The starting design was an 86-residue minibinder that lay against a bacterial toxin, or possibly one domain of it, using a loop and the helix that followed. Every structure and binding outcome here came from computation rather than experiment.

Target sequence: MTKLLRFTPAARADLAEIWDYTARNWDMDQADRYLDALHGICLSLAAGDTVSRPVDLRPGIRKARAGSHMAYVREGADTIDVIRILHQRQDVERHL

Starting design: MKIKKYLVEVKGDKVTITAYDENGNEVAKGTKKMDKESIEKLRKLIKEYKQGNDTLEIPPEQISGSLFSIIRRILHVPASGELIIQ

The predicted pose of the binder on its target:
């Protein structure tokens, strides 16, 4: 069963920053491809095909690796809500 | 200004994206001519949302991937700050 994938305003801001950074440092085609790759991983989470792990001290939040980033999600019965998409070396407590 | 949904329309070589608020009022609109390869890629992206390949009506929270960046780029106001109203 595939759950409905949704992105919070904060996750959408994260996607914009990732696109802007990638496009600035490489090009727009690579930025688009990277966002498509992140999307594919989030779709796999919604389909139950990707391993996710709990986040310490954040009940109900799970994380999964997505390229150089971690996708932080809240899993409901029929939805997967992407809360944040943070670079792997970011301080999660300050951003989550 | 809070966007409730986007309408993406592909017609020939032109893409029009309209943003609507909670009351159905248009709050942004942009049109861009795209080459054949870009149009085909956009049609495939739209098809993944299972509303056909010419038109997509979608809330912002369900948009991701390169469609997200395409919407941002087309609705981005030019350096002049002018929006094109159709």
């Amino acid at each position: 069963m595939t759950k409905l994938l949704r992105f919070t305003p904060a996750a959408r801001a994260d996607l914009a920053e990732i696109w802007d950074y990638t496009a600035r440092n490489w090009d727009m085609d690579q930025a688009d491809r990277y966002l498509d790759a992140l999307h594919g991983i989030c779709l796999s989470l919604a389909a139950g095909d990707t391993v996710s792990r709990p986040v310490d001290l954040r009940p109900g939040i799970r994380k999964a690796r997505a390229g150089s980033h971690m996708a932080y999600v809240r899993e409901g019965a029929d939805t997967i809500d992407v809360i944040r998409i943070l670079h792997q070396r970011q301080d999660v407590e300050r951003h989550l | 200004m809070k966007i409730k949904k986007y309408l993406v329309e592909v017609k020939g070589d032109k893409v029009t994206i309209t943003a609507y608020d909670e009351n159905g009022n248009e709050v942004a609109k942009g049109t861009k001519k795209m080459d054949k390869e870009s149009i085909e890629k956009l049609r495939k992206l739209i098809k993944e949302y299972k509303q056909g390949n010419d038109t997509l009506e979608i809330p912002p929270e369900q948009i991701s991937g390169s469609l997200f960046s395409i919407i941002r780029r087309i609705l981005h106001v030019p350096a002049s700050g002018e929006l094109i109203i159709q």

In the binder's loop, E61 packed on target R6 and formed a backbone hydrogen bond with F7, while S64 touched target F7 and H39. From the binder's second helix, S66 and S69 hydrogen-bonded to target D36 and D32, respectively, and F68 rested on target R12, L15 and A16. Binder R72 and R73 formed salt bridges with target D20 and D32. This design served as the first reference.

## Variant 1: position 45

The substitution was L to M at position 45, in the binder's first helix, where leucine had no steady target contact. Predicted affinity stayed about level, and the reference was kept. Methionine made no steady contact either, which may explain the tolerance, although binder K41 gained a salt bridge with target D36.

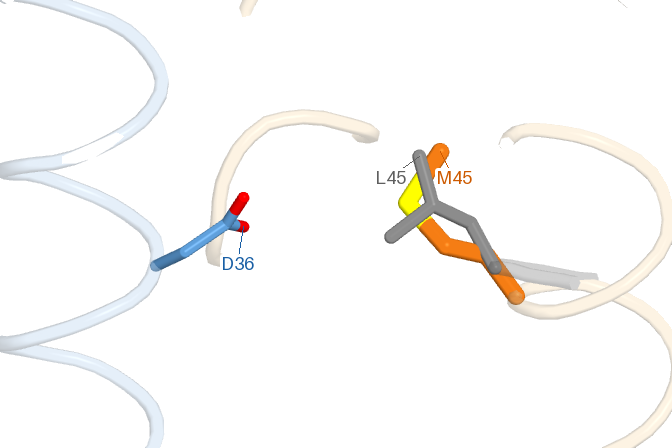
L to M at position 45 near target D36, with the old side chain gray, the new one orange and the target blue. In every panel, a dashed line is a polar contact in that particular model; the description keeps to bonds found in a majority of the models.

## Variant 2: position 72

R to K at position 72 replaced the arginine that packed on target A16 and paired with D20. The computed verdict was detrimental. Lysine kept the salt bridge but lost A16, and binder R73 lost its packing on target W19. Arginine's longer, flat-ended side chain probably supplied a fit that charge alone could not.

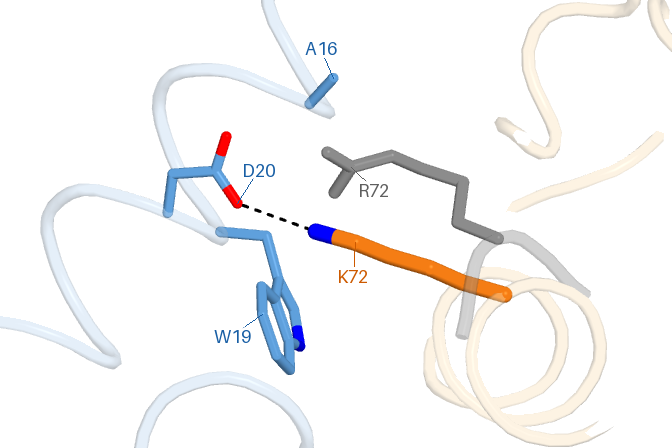
R to K at position 72, with target A16, W19 and D20.

## Variant 3: positions 61 and 64

E to Y at position 61 came with S to D at position 64, altering the loop residues against target R6, F7 and H39. Together they were predicted to impair binding severely. No reliable pose emerged. An aromatic ring at 61 or a charge beside target F7 might have been responsible.

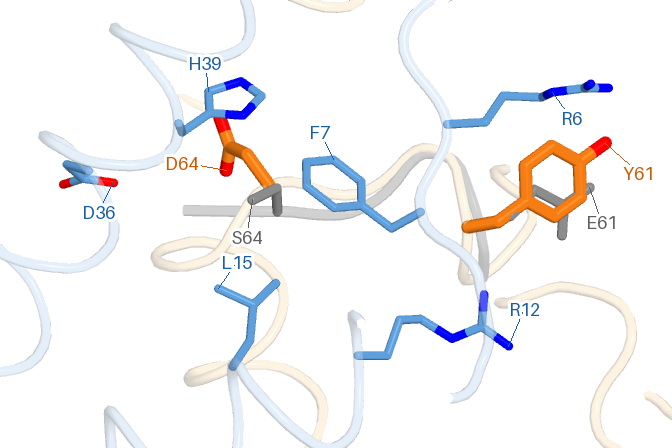
E to Y at position 61 and S to D at position 64, laid onto the reference pose with target R6, F7, R12, L15, D36 and H39.

## Variant 4: positions 8, 34 and 60

This variant combined V to I at position 8, M to L at position 34 and P to L at position 60. Only the proline reached the target, grazing R12. Incorporating all three boosted predicted affinity, and this became the reference. Binder L60 and A79 now packed on target R12, while binder S64 lost its hydrogen bond to H39. Leucine against arginine's hydrocarbon stem was a plausible benefit, but the other substitutions, though still out of contact, could have contributed.

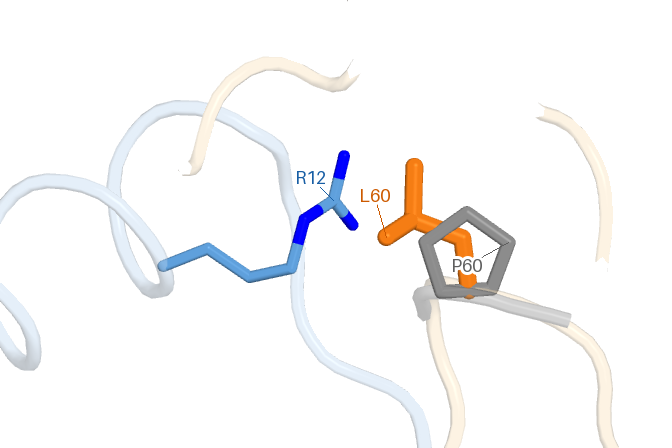
P to L at position 60, with target R12.

## Variant 5: positions 41 and 72

K to H at position 41 accompanied R to K at position 72. Binder K41 had brushed target D32 and D36, and R72 had engaged A16 and D20. Modelled affinity fell sharply. Histidine hydrogen-bonded to D36 and lysine kept the D20 bridge, but the binder lost packing on target A16, W19 and R12. Removing a positive charge near two aspartates may have compounded the cost of lysine at 72.

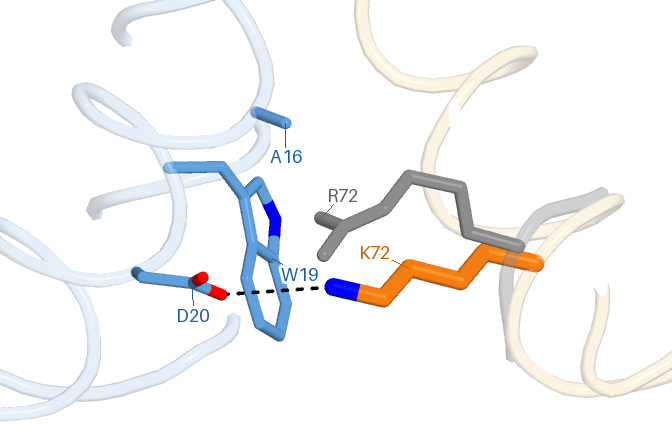
R to K at position 72, shown against target A16, W19 and D20.

## Variant 6: position 49

Y to H at position 49 changed a first-helix residue that lightly touched target H39. The prediction was unfavorable. Histidine made no steady target contact, but so faint a lost touch hardly explained the result.

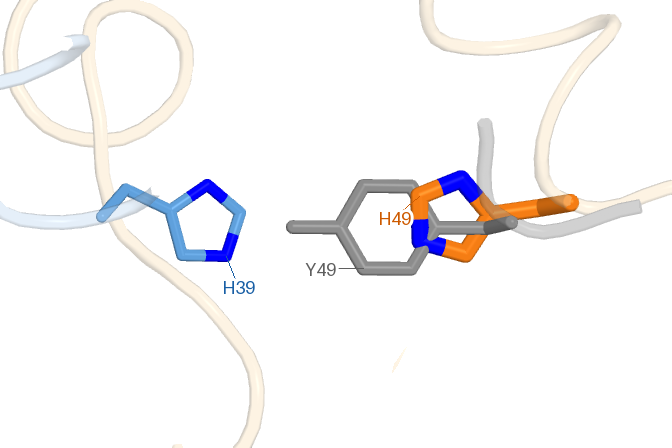
Y to H at position 49, with target H39.

## Variant 7: position 45

L to H at position 45 replaced the leucine that lacked steady target contact. It was predicted to impair binding, even though histidine gained a hydrogen bond to target D36. Since methionine had been tolerated, the position may have needed a hydrophobic side chain for the binder's own packing.

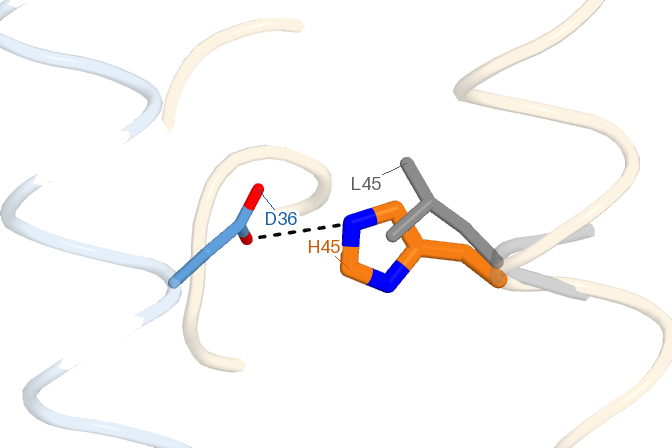
L to H at position 45, with target D36.

## Variant 8: position 61

E to D at position 61 shortened the loop residue lying against target R6 and F7. Incorporating it raised predicted affinity, and the variant became the reference. Aspartate kept the same R6 packing and F7 backbone bond, so contacts did not explain the gain. A less flexible acid may have steadied the loop.

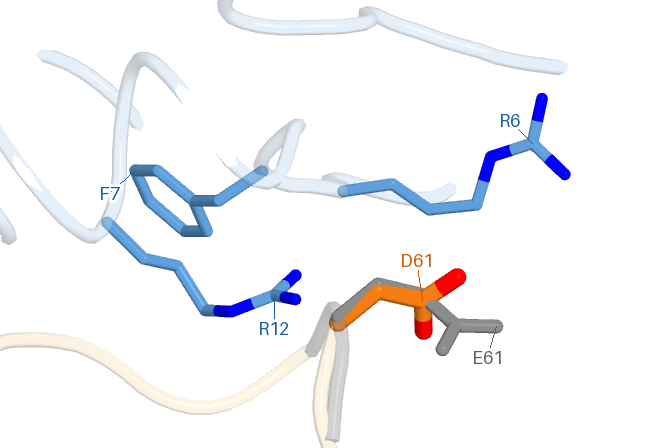
E to D at position 61, with target R6, F7 and R12.

## Variant 9: positions 60, 62 and 68

The substitutions were L to Y at position 60, Q to E at position 62 and F to I at position 68. The old residues had packed on target R12, on L4, and on R12, L15 and A16, respectively. Predicted affinity dropped steeply, leaving no trustworthy pose. Isoleucine may have underfilled the space of the phenyl ring, but its effect was not isolated.

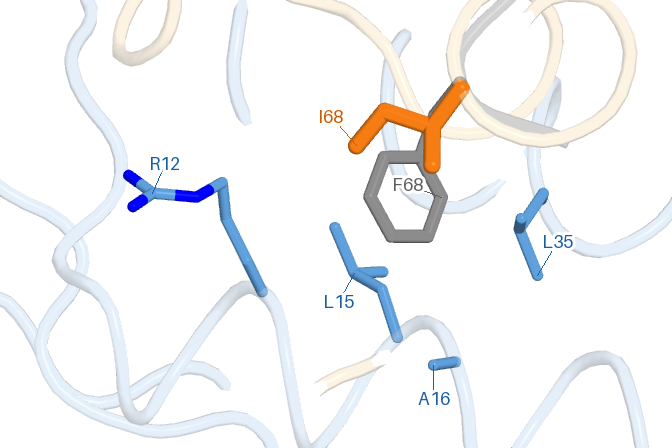
F to I at position 68, laid onto the reference pose with target R12, L15, A16 and L35.

## Variant 10: positions 60, 61 and 69

L to P at position 60 and D to E at position 61 restored the starting residues beside target R12, R6 and F7. S to V at position 69 replaced a serine then hydrogen-bonded to target W19 and D32. The computed verdict was strongly detrimental, and the pose was uncertain. Because the starting design had docked with P60 and E61, suspicion fell mainly on valine, which has no hydroxyl for those bonds.

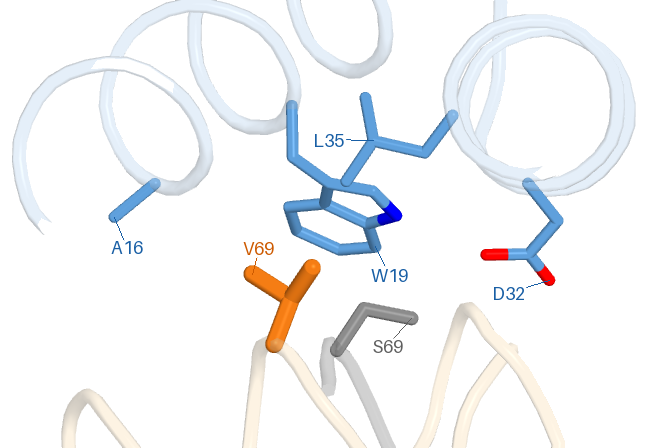
S to V at position 69, with target A16, W19, D32 and L35.

## Variant 11: positions 61, 72 and 73

D to L at position 61 joined R to Q at position 72 and R to F at position 73. The aspartate had met target R6 and F7, and the arginines had paired with D20 and D32. The combination was expected to weaken binding greatly, and it yielded no dependable pose. Removing both positive charges opposite an acidic surface was a likely contributor.

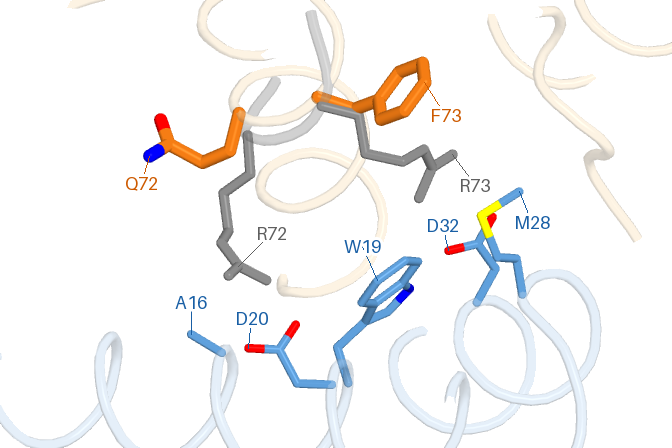
R to F at position 73 and R to Q at position 72, laid onto the reference pose with target A16, W19, D20, M28 and D32.

## Variant 12: positions 60, 64 and 66

This variant carried L to W at position 60, S to M at position 64 and S to H at position 66. Leucine had touched target R12, S64 had touched F7 and H39, and S66 had packed on D32 and bonded to D36. Incorporating them cut predicted affinity drastically. The complex could not be modelled with confidence, perhaps because three larger side chains crowded a close fit.

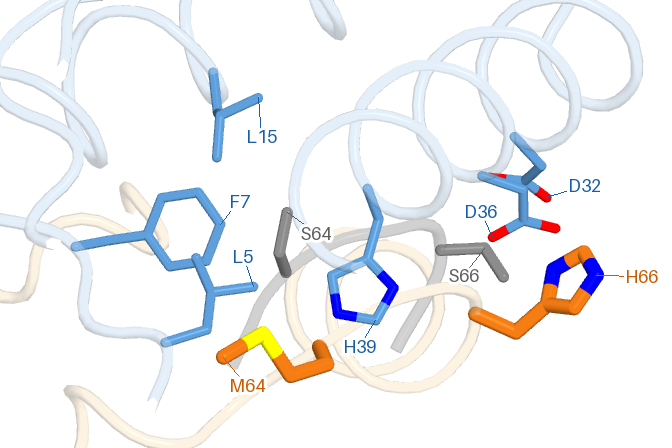
S to M at position 64 and S to H at position 66, with target L5, F7, L15, D32, D36 and H39.

## Variant 13: positions 69 and 72

S to I at position 69 and R to F at position 72 replaced the binder's contacts with target W19 and D32, and with A16 and D20. Modelled affinity fell far below the reference, with no credible pose. Neither hydrophobic side chain could replace the polar bonds, which probably left the target's aspartates poorly partnered.

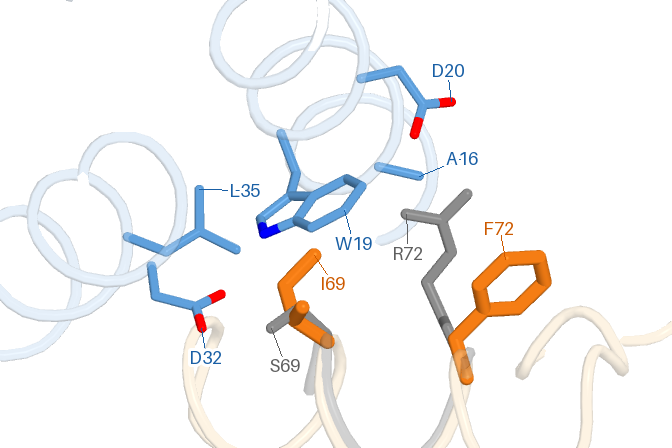
R to F at position 72 and S to I at position 69, laid onto the reference pose with target A16, W19, D20, D32 and L35.

## Variant 14: positions 30 and 38

G to K at position 30, in the binder's third strand, came with S to A at position 38, in its first helix. Neither old residue steadily touched the target. The computed verdict was beneficial, making this the reference. The new residues made no steady contacts either. They may have stabilized the fold, since glycine is a poor strand former and alanine favors helices.

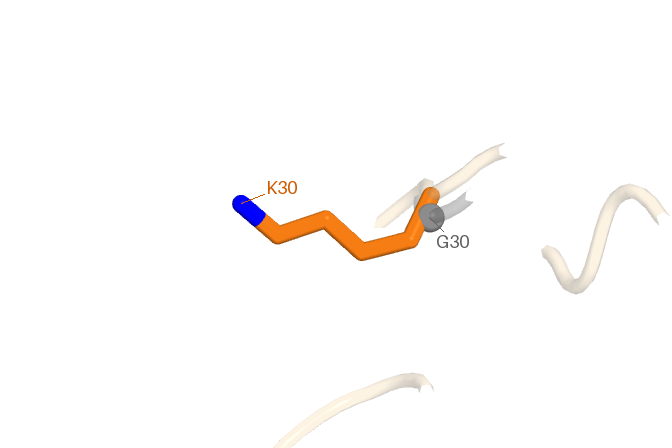
G to K at position 30, with no target residue close enough to be drawn.

## Variant 15: position 73

R to F at position 73 replaced an arginine that packed on target W19 and M28 and paired with D32. It was predicted to impair binding severely, and no reliable pose remained. A ring could offer packing but no charge, suggesting that the salt bridge mattered. This substitution might also have sufficed to undermine variant 11.

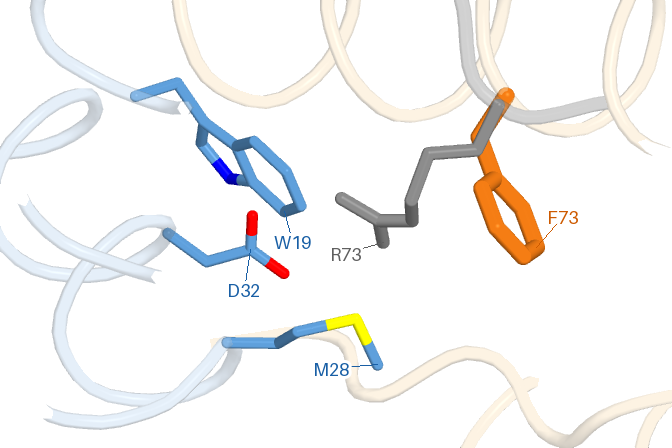
R to F at position 73, laid onto the reference pose with target W19, M28 and D32.

## Variant 16: positions 65, 66 and 73

The substitutions were G to N at position 65, S to E at position 66 and R to T at position 73. Glycine had skimmed target L35, D36 and H39, serine had bonded to D36, and arginine had paired with D32. Incorporating them greatly reduced predicted affinity and left the pose unresolved. Adding an acid and removing a base beside two target aspartates plausibly caused repulsion.

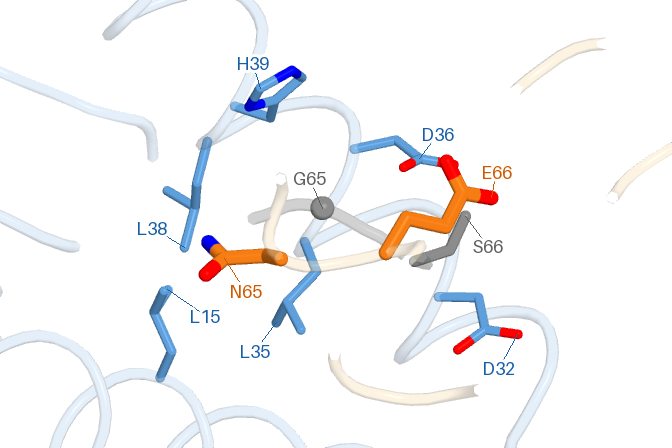
G to N at position 65 and S to E at position 66, laid onto the reference pose with target L15, D32, L35, D36, L38 and H39.

## Variant 17: positions 62, 68 and 69

Q to F at position 62, F to Y at position 68 and S to N at position 69 were combined. The old residues had met target L4, the R12/L15/A16 patch, and W19 and D32, respectively. Predicted affinity fell heavily, and no convincing pose was found. Each replacement was larger, so crowding was possible, but none could be singled out.

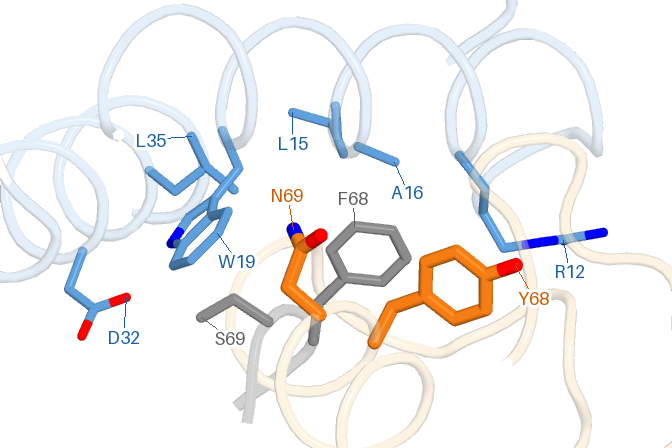
F to Y at position 68 and S to N at position 69, with target R12, L15, A16, W19, D32 and L35.

## Variant 18: position 65

G to P at position 65 changed the loop residue that skimmed target L35, D36 and H39. The computed verdict was strongly detrimental. Proline packed on target F7, L15, L35, L38 and H39, binder S66 gained contact with H39, and binder K41 switched from target D32 to D36. However, binder D61 and S64 lost their packing on target R6 and F7. The rigid ring probably displaced the loop, outweighing its new contacts.

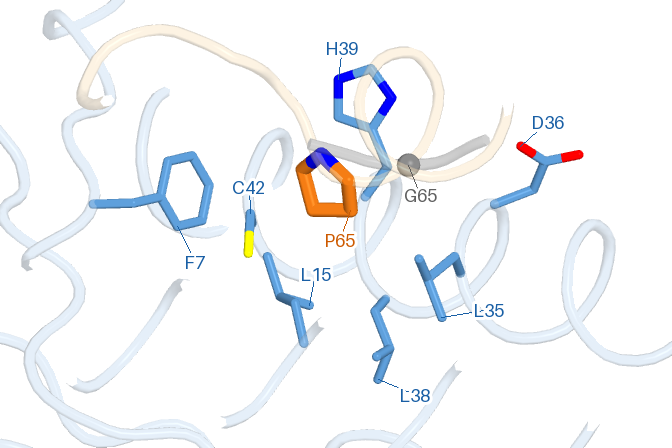
G to P at position 65, with target F7, L15, L35, D36, L38, H39 and C42.

## The final design

Variant 14 was the best overall, with a confidently modelled interface and far better predicted binding than the start. It carried the substitutions from variants 4, 8 and 14: binder I8, K30, L34, A38, L60 and D61.

Final design: MKIKKYLIEVKGDKVTITAYDENGNEVAKKTKKLDKEAIEKLRKLIKEYKQGNDTLEIPLDQISGSLFSIIRRILHVPASGELIIQ

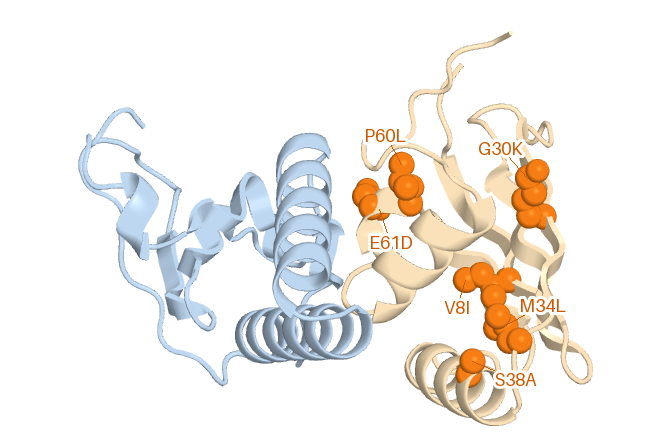
The final complex, with the target pale blue, the binder pale orange and side chains differing from the start as orange spheres.

## What this target wants

The predictions favored arginines at binder positions 72 and 73, pairing with target D20 and D32 while packing on A16, W19 and M28. Binder K41 added another bridge to D32. They also favored small residues at binder positions 64, 65, 66 and 69, with the serines at 66 and 69 bonding to target D36 and D32, and phenylalanine at 68 against target R12, L15 and A16. Evidence for 64, 66, 68 and 69 came only from combined substitutions.

Along the target's strand, the preferred binder had aspartate at 61 against R6 and F7, with Q62 on target L4. Binder L60 packed on target R12, which also bonded to the backbone of binder A79 and S80. Away from the main contacts, the models favored a hydrophobic residue at binder position 45 and tyrosine over histidine at 49.

The predictions argued against replacing either arginine, enlarging the serines, putting proline at 65 or placing acids near the target's aspartates. Extra contacts alone were a poor guide, as the favored changes left the original loop and helix contacts largely intact.